Reshaping a nanobody against a mycobacterial nuclear transport factor 2 family protein

The surface that the nanobody covered ran from a helix carrying several charged and polar side chains, across strands rich in nonpolar ones, to the loop at the end of the chain. It belonged to a nuclear transport factor 2 family protein from Mycobacterium sp. URHB0044. Every structure and outcome here was computed, so the effects on binding are plausible estimates and not measurements.

The target sequence: MGTTGWTEMSIDQTVTDYFSAVENGDFDALDRIYDANVRIWHNFSGATQPRDVNIDTLRQVSEEGSLNYAVLERRIVGDRVIQRHNVHFTSRAGATVTMPAAIFITVDNGRITEIDEYVDGAQASNVLTRLR

The starting nanobody: QVQLVESGGGLVQAGGSLRLSCAASGRTFRKHNMGWFRQAPGKERDIVAAIYRVGGTTYYADSVKGRFTISRDNAKNTVYLQMNSLKPEDTAVYYCNAYLSLLGLIFTLGSWGQGTQVTVSS

Modelled complex:
Amino acid sequence: MGTTGWTEMSIDQTVTDYFSAVENGDFDALDRIYDANVRIWHNFSGATQPRDVNIDTLRQVSEEGSLNYAVLERRIVGDRVIQRHNVHFTSRAGATVTMPAAIFITVDNGRITEIDEYVDGAQASNVLTRLR
Amino acid sequence: QVQLVESGGGLVQAGGSLRLSCAASGRTFRKHNMGWFRQAPGKERDIVAAIYRVGGTTYYADSVKGRFTISRDNAKNTVYLQMNSLKPEDTAVYYCNAYLSLLGLIFTLGSWGQGTQVTVSS
Repeated sequence: MGTTGWTEMSIDQTVTDYFSAVENGDFDALDRIYDANVRIWHNFSGATQPRDVNIDTLRQVSEEGSLNYAVLERRIVGDRVIQRHNVHFTSRAGATVTMPAAIFITVDNGRITEIDEYVDGAQASNVLTRLR
Repeated sequence: QVQLVESGGGLVQAGGSLRLSCAASGRTFRKHNMGWFRQAPGKERDIVAAIYRVGGTTYYADSVKGRFTISRDNAKNTVYLQMNSLKPEDTAVYYCNAYLSLLGLIFTLGSWGQGTQVTVSS
């Protein structure tokens, strides 16, 4: 059995499990999926986010509302997933925001080692949008 | 809900310094990321600096990097903004608020207080 086919299926499943964990608020799963030294970067922050800060940030997001990822396109190139999607956030009060995004995810041995995400914040262009 | 009172503003010469304070009420202060925001006349309110609830991770707007320092004292339920090398363009009403970070974007969680006026003369 060739390893390339297995590797691509494993990479795809790892990334699918990542988004499911985020959507479901399964932070134990997220902690297992992230490599210990995962590097996470978003274009709006311009800085690498520490692993524990990222997980706690996603926990805060789940406390304030829910995320849904609508995948438009996913491609696997070597050890990376390149994905275009819409991020839908719905606050506890029912307010919604949609942010188109492109994400680059590197996977090694079933763990995510790098995330670079570029977000179009036009619907949330005022970064001071009040959710409550 | 966190109630927030800003203080420490005033009139200062360009090149001077001020330290702003944000006193929070209630026990939920430690549960929130905190930020300083400002609004100049005729402009939208904009983020100046932010500090994460755990680990001291900070964010600064490009216009204030190297000049402003945000800090928090959880024992005193207080957030500070040390402003050095002040410029006339820093003139604004300064506010603090709790925030949520989502995809690197900042969304505020509380109602705005009255703020504290900072005026920098040339």

Numbering runs sequentially along each chain, without an antibody scheme. At the outset, the binder's CDR1 and CDR2 met the target helix around Asp56 and Gln60, while CDR3 reached across to the strands and loops. Each trial made replacements in the binder and was compared with the parent sequence, meaning the best design up to that point.

With Tyr52Arg/Leu103Phe, the predicted affinity for the target fell. In CDR2, Arg52 still reached target Val53 and Thr57 but lacked the tyrosine's hydrogen bonds to Asp56 and Gln60. In CDR3, Phe103 stayed against target Val87, Met99 and Val119, trading His42 for Phe44 and Leu67. A backbone hydrogen bond to target Leu131 also disappeared. Either replacement could have been responsible, and the parent sequence was kept.

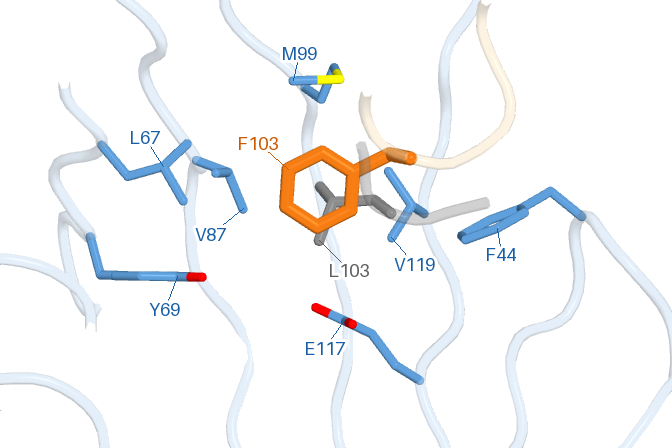
Leu103Phe near target Phe44, Leu67, Val87 and Met99, with the old side chain in gray, the new one in orange and target residues in blue. Dashes in these pictures mark polar contacts in a single prediction; the text follows the consensus of the predictions, so the two can differ.

Against the target, the Ser101Thr/Leu102Asp/Thr108Val form was predicted to perform far worse than the parent sequence. No reliable pose emerged for this CDR3 variant. Leu102 had nestled among target Val61, Leu67, Phe89 and Met99, where burying a carboxylate would be costly, making aspartate the likeliest culprit of the three.

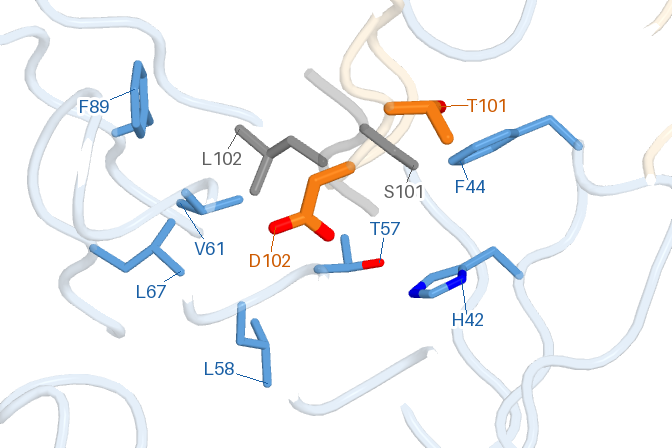
Leu102Asp and Ser101Thr with target Thr57, Val61, Leu67 and Phe89.

Leu100Tyr/Gly104Tyr/Ile106Ser was expected to disfavor complex formation strongly, and the binder could not be placed with confidence. In CDR3, Leu100 had rested on target Gln60, Val61 and Glu64, whereas Gly104 and Ile106 only grazed the surface. Two large rings may have crowded the loop, especially where glycine had needed almost no room.

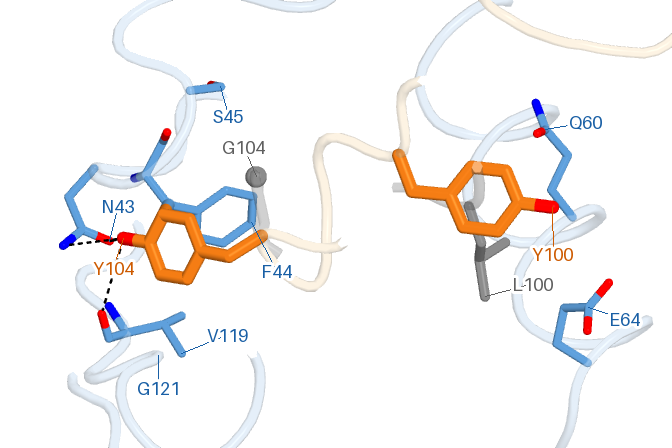
Leu100Tyr and Gly104Tyr with target Phe44, Ser45, Gln60 and Glu64.

For the mutant Thr57Ala/Leu103Gln, modelled target binding was diminished. Binder position 57, in CDR2, made little contact either way. Gln103 formed a hydrogen bond to target Tyr69 but let go of His42 and Met99, and hydrogen bonds were lost elsewhere. A polar amide was probably a poor exchange for leucine in this largely hydrophobic pocket.

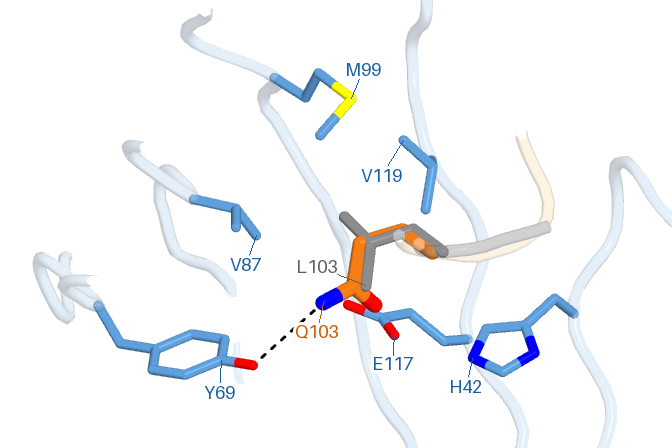
Leu103Gln with target His42, Tyr69, Val87 and Met99.

The binder carrying Val54Phe/Ser101Asp/Leu103Phe outperformed the parent sequence in predicted binding. Phe103 kept all of leucine's partners, this time including target His42, and added Leu67. Asp101 settled against target Thr57, while Phe54 in CDR2 merely brushed target Asp56. The pose shifted, letting binder His32 hydrogen-bond to target Glu64 and binder Leu100 reach target Phe89. Fuller packing of the pocket may have helped, although Phe103 had also appeared in a losing combination. All three replacements entered the parent sequence.

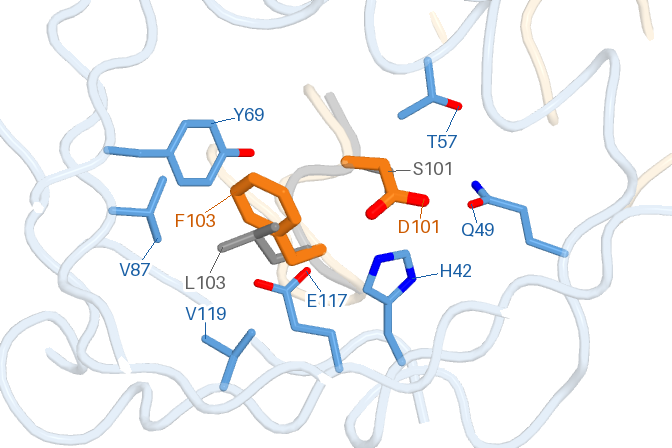
Leu103Phe and Ser101Asp with target His42, Thr57, Val87 and Val119.

With Tyr52Leu/Asp101Pro, computed affinity dropped sharply, and no dependable pose remained. Leucine could not supply the hydrogen bond from Tyr52 to target Asp56. Proline, where Asp101 had leaned on target Thr57, would also restrict the backbone and might have distorted CDR3.

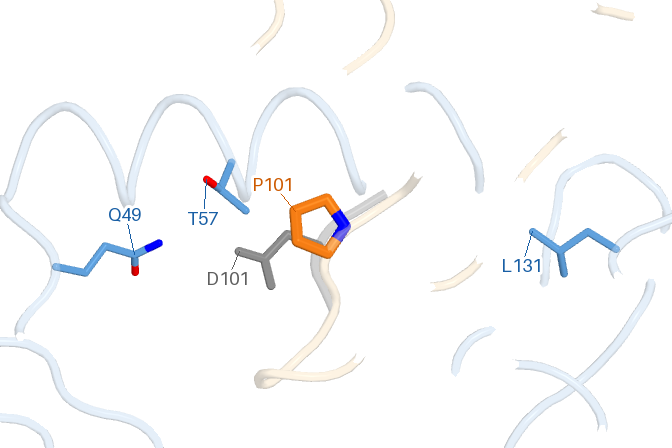
Asp101Pro with target Gln49, Thr57 and Leu131.

The Tyr52Arg/Phe103Tyr/Leu109His form fared far worse than the parent sequence in the predictions. Arg52 made a salt bridge with target Asp56, and Tyr103 hydrogen-bonded to target Tyr69 while losing Leu67. His109, in CDR3, gave up leucine's packing on target Glu64. As with glutamine earlier, a polar group at position 103 may have cost more to bury than its hydrogen bond repaid, though it was not tested alone.

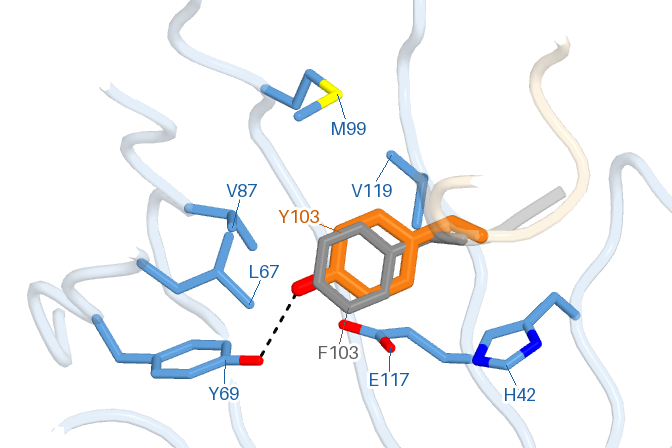
Phe103Tyr with target His42, Leu67, Tyr69 and Glu117.

Arg53Trp/Leu105Tyr/Ile106Leu was predicted to weigh heavily against complex formation. Arg53, in CDR2, had formed salt bridges with target Asp56 and Glu63, whereas tryptophan found no lasting contact. Tyr105 stayed on target Phe44 and gained hydrogen bonds to the backbone of Val119 and Gly121. Leu106 moved to target Leu128, losing a backbone hydrogen bond to Thr129. Removing a positive charge from the acidic helix plausibly outweighed the new contacts.

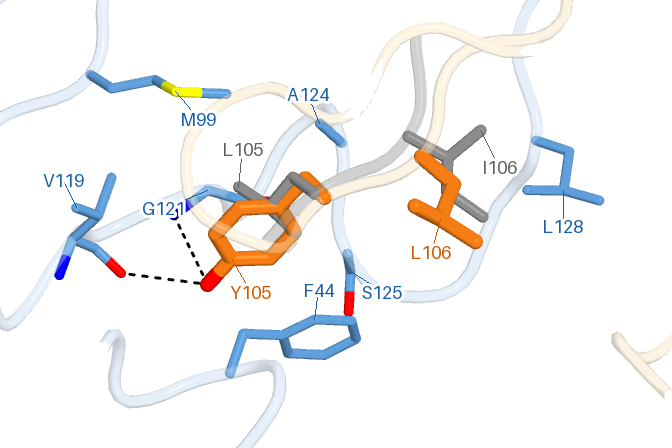
Leu105Tyr and Ile106Leu with target Phe44, Val119, Gly121 and Leu128.

In the mutant His32Lys/Tyr52Arg/Phe107Tyr, predicted target binding was enhanced. Lys32, in CDR1, turned a hydrogen bond with target Glu64 into a salt bridge. Arg52 did the same with target Asp56 and added a hydrogen bond to Thr57. Tyr107, in CDR3, kept phenylalanine's packing on target Phe89, Val97 and Leu128 but lost Ser91. Better charge pairing with the helix was a reasonable explanation, yet Arg52 had featured in two setbacks, so it did not ensure a gain. This became the parent sequence.

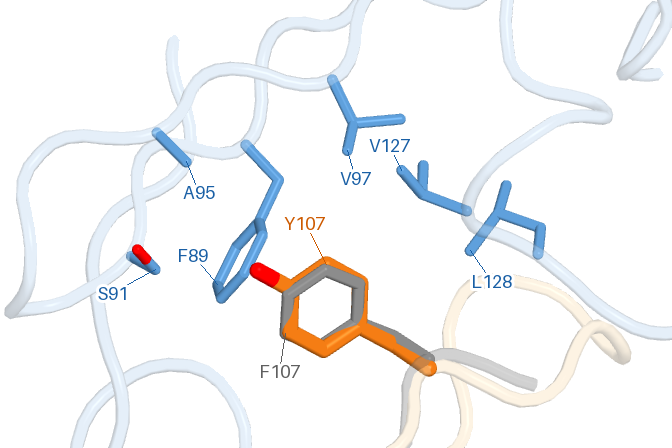
Phe107Tyr with target Phe89, Ser91, Val97 and Leu128.

Carrying Met34Phe/Thr57Ile, the binder surpassed the parent sequence in modelled binding. Position 34, in CDR1, had no persistent contact with the target before or after, and Ile57 only skimmed target Val53. Nearby, binder Phe54 now lay against target Asp52, Val53 and Asp56, while binder Arg52 lost its salt bridge. The replacements' own contacts did not explain the gain, which may have come from repositioning CDR2. Both were carried forward.

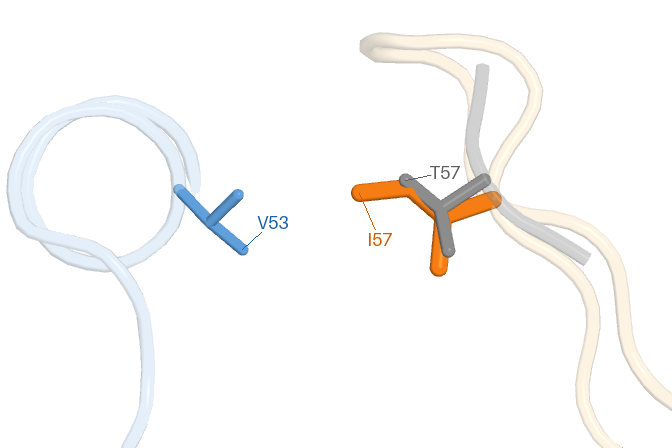
Thr57Ile in the binder beside target Val53.

With Arg53Asp/Asp101Tyr, the expected affinity fell steeply. Asp53 lost arginine's salt bridges and put a negative charge where target Asp56 and Glu63 would tend to repel it. Tyr101 left target Thr57 and hardly met Gln60 and Glu64. The pose moved, and binder Phe103 slipped off target His42. Both variants lacking Arg53 had now done badly, which suggested that its charge mattered.

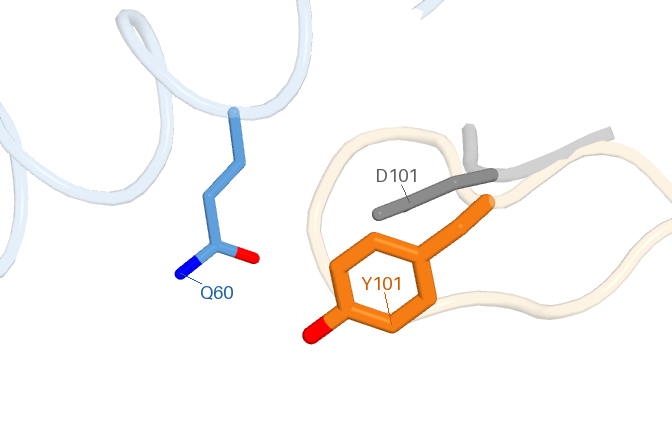
Asp101Tyr near target Gln60, with the old binder laid onto the new pose.

Against the target, the Lys32His/Ile106His form was computed to do far worse than the parent sequence. His106 actually gained contacts, lying against target Thr129 and Leu131 with a backbone hydrogen bond to Thr129, where isoleucine had made only glancing contact. His32, however, scarcely reached target Glu64. Losing lysine's salt bridge was the more evident cost, although a penalty from His106 could not be excluded.

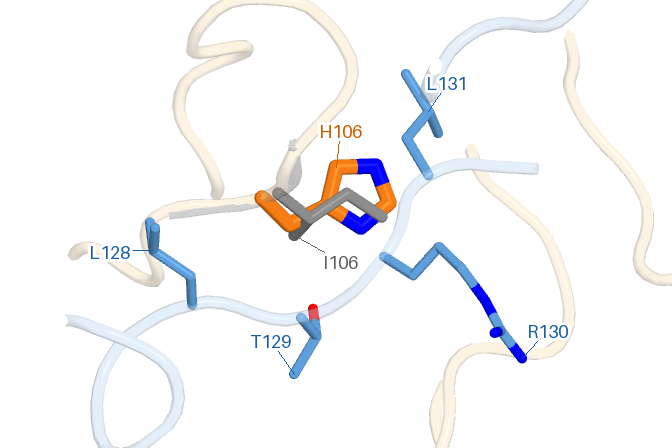
Ile106His with target Leu128, Thr129 and Leu131.

Phe54Leu/Phe103Met left predicted complex formation about unchanged. Leu54 covered the same target residues as phenylalanine, Asp52, Val53 and Asp56. Met103 retained target His42, Leu67, Val87 and Val119, exchanging Met99 for Tyr69. Both positions seemed to need nonpolar bulk more than an aromatic ring. The parent sequence stayed as it was.

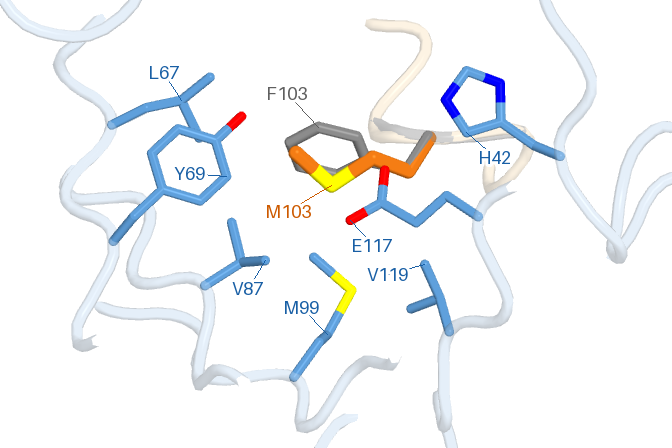
Phe103Met with target His42, Leu67, Tyr69, Val87 and Met99.

For the mutant Lys32His/Gly104Tyr/Thr108Gln, predicted binding was greatly diminished, with no trustworthy pose. Thr108 had held no stable contact, but Lys32 had paired with target Glu64 and Gly104 had sat close to target Phe44. Tyrosine at 104 had again accompanied the loss of a pose, consistent with a shortage of space, though the missing lysine clouded that reading.

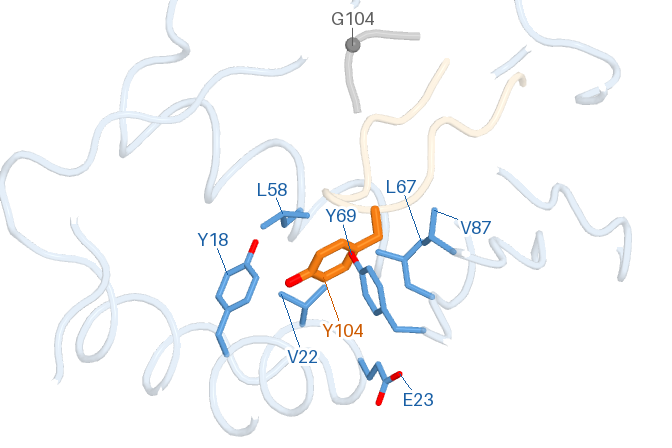
Gly104Tyr laid onto the earlier design's pose, with target Tyr18, Val22, Leu58 and Tyr69.

The binder carrying Ile57Gly/Leu102Ser/Leu109Arg fell far short of the parent sequence in predicted binding, and its placement was uncertain. Serine removed the packing of Leu102 on target Val61 and Phe89, echoing the earlier aspartate. Glycine may also have loosened CDR2, and there was no pose to show whether arginine could replace the contact of Leu109 with target Glu64.

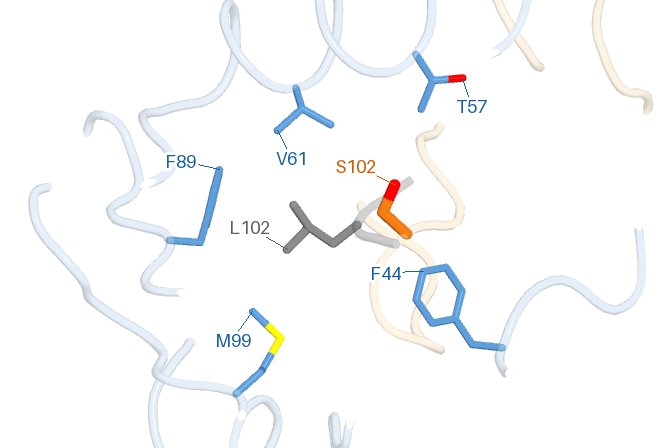
Leu102Ser with target Phe44, Val61, Phe89 and Met99.

The best design overall was therefore the one completed by Met34Phe/Thr57Ile. It carried His32Lys/Met34Phe/Tyr52Arg/Val54Phe/Thr57Ile/Ser101Asp/Leu103Phe/Phe107Tyr, had a confidently modelled interface, and was predicted to bind far better than the starting nanobody.

Its sequence: QVQLVESGGGLVQAGGSLRLSCAASGRTFRKKNFGWFRQAPGKERDIVAAIRRFGGITYYADSVKGRFTISRDNAKNTVYLQMNSLKPEDTAVYYCNAYLDLFGLIYTLGSWGQGTQVTVSS

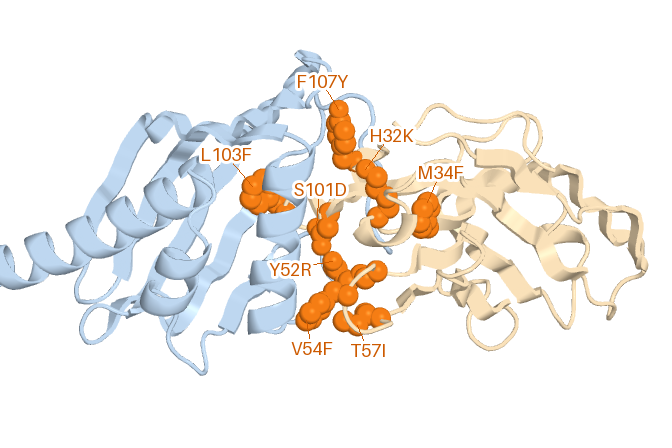
The whole final complex, with the target in pale blue, the binder in pale orange and side chains that differ from the start as orange spheres.

Because replacements always came in groups, the lessons for single positions remained inferences. Along the acidic target helix, the predictions favored positive charge, with binder Lys32 facing Glu64 and binder Arg53 facing Asp56 and Glu63. They also favored a bulky nonpolar residue at binder position 54, against target Val53 and its neighbors.

In CDR3 they favored hydrophobic packing: Leu100 and Leu102 on target Val61 and Phe89, and phenylalanine or methionine at 103 among target His42, Leu67, Val87 and Val119. Binder Leu105 on target Phe44, Tyr107 on target Phe89 and Val97, and Leu109 on target Glu64 extended that surface. The predictions argued against polar groups at binder positions 102 and 103, even ones that gained a hydrogen bond, against a large ring in place of Gly104, and against giving up the charge of Lys32 or Arg53.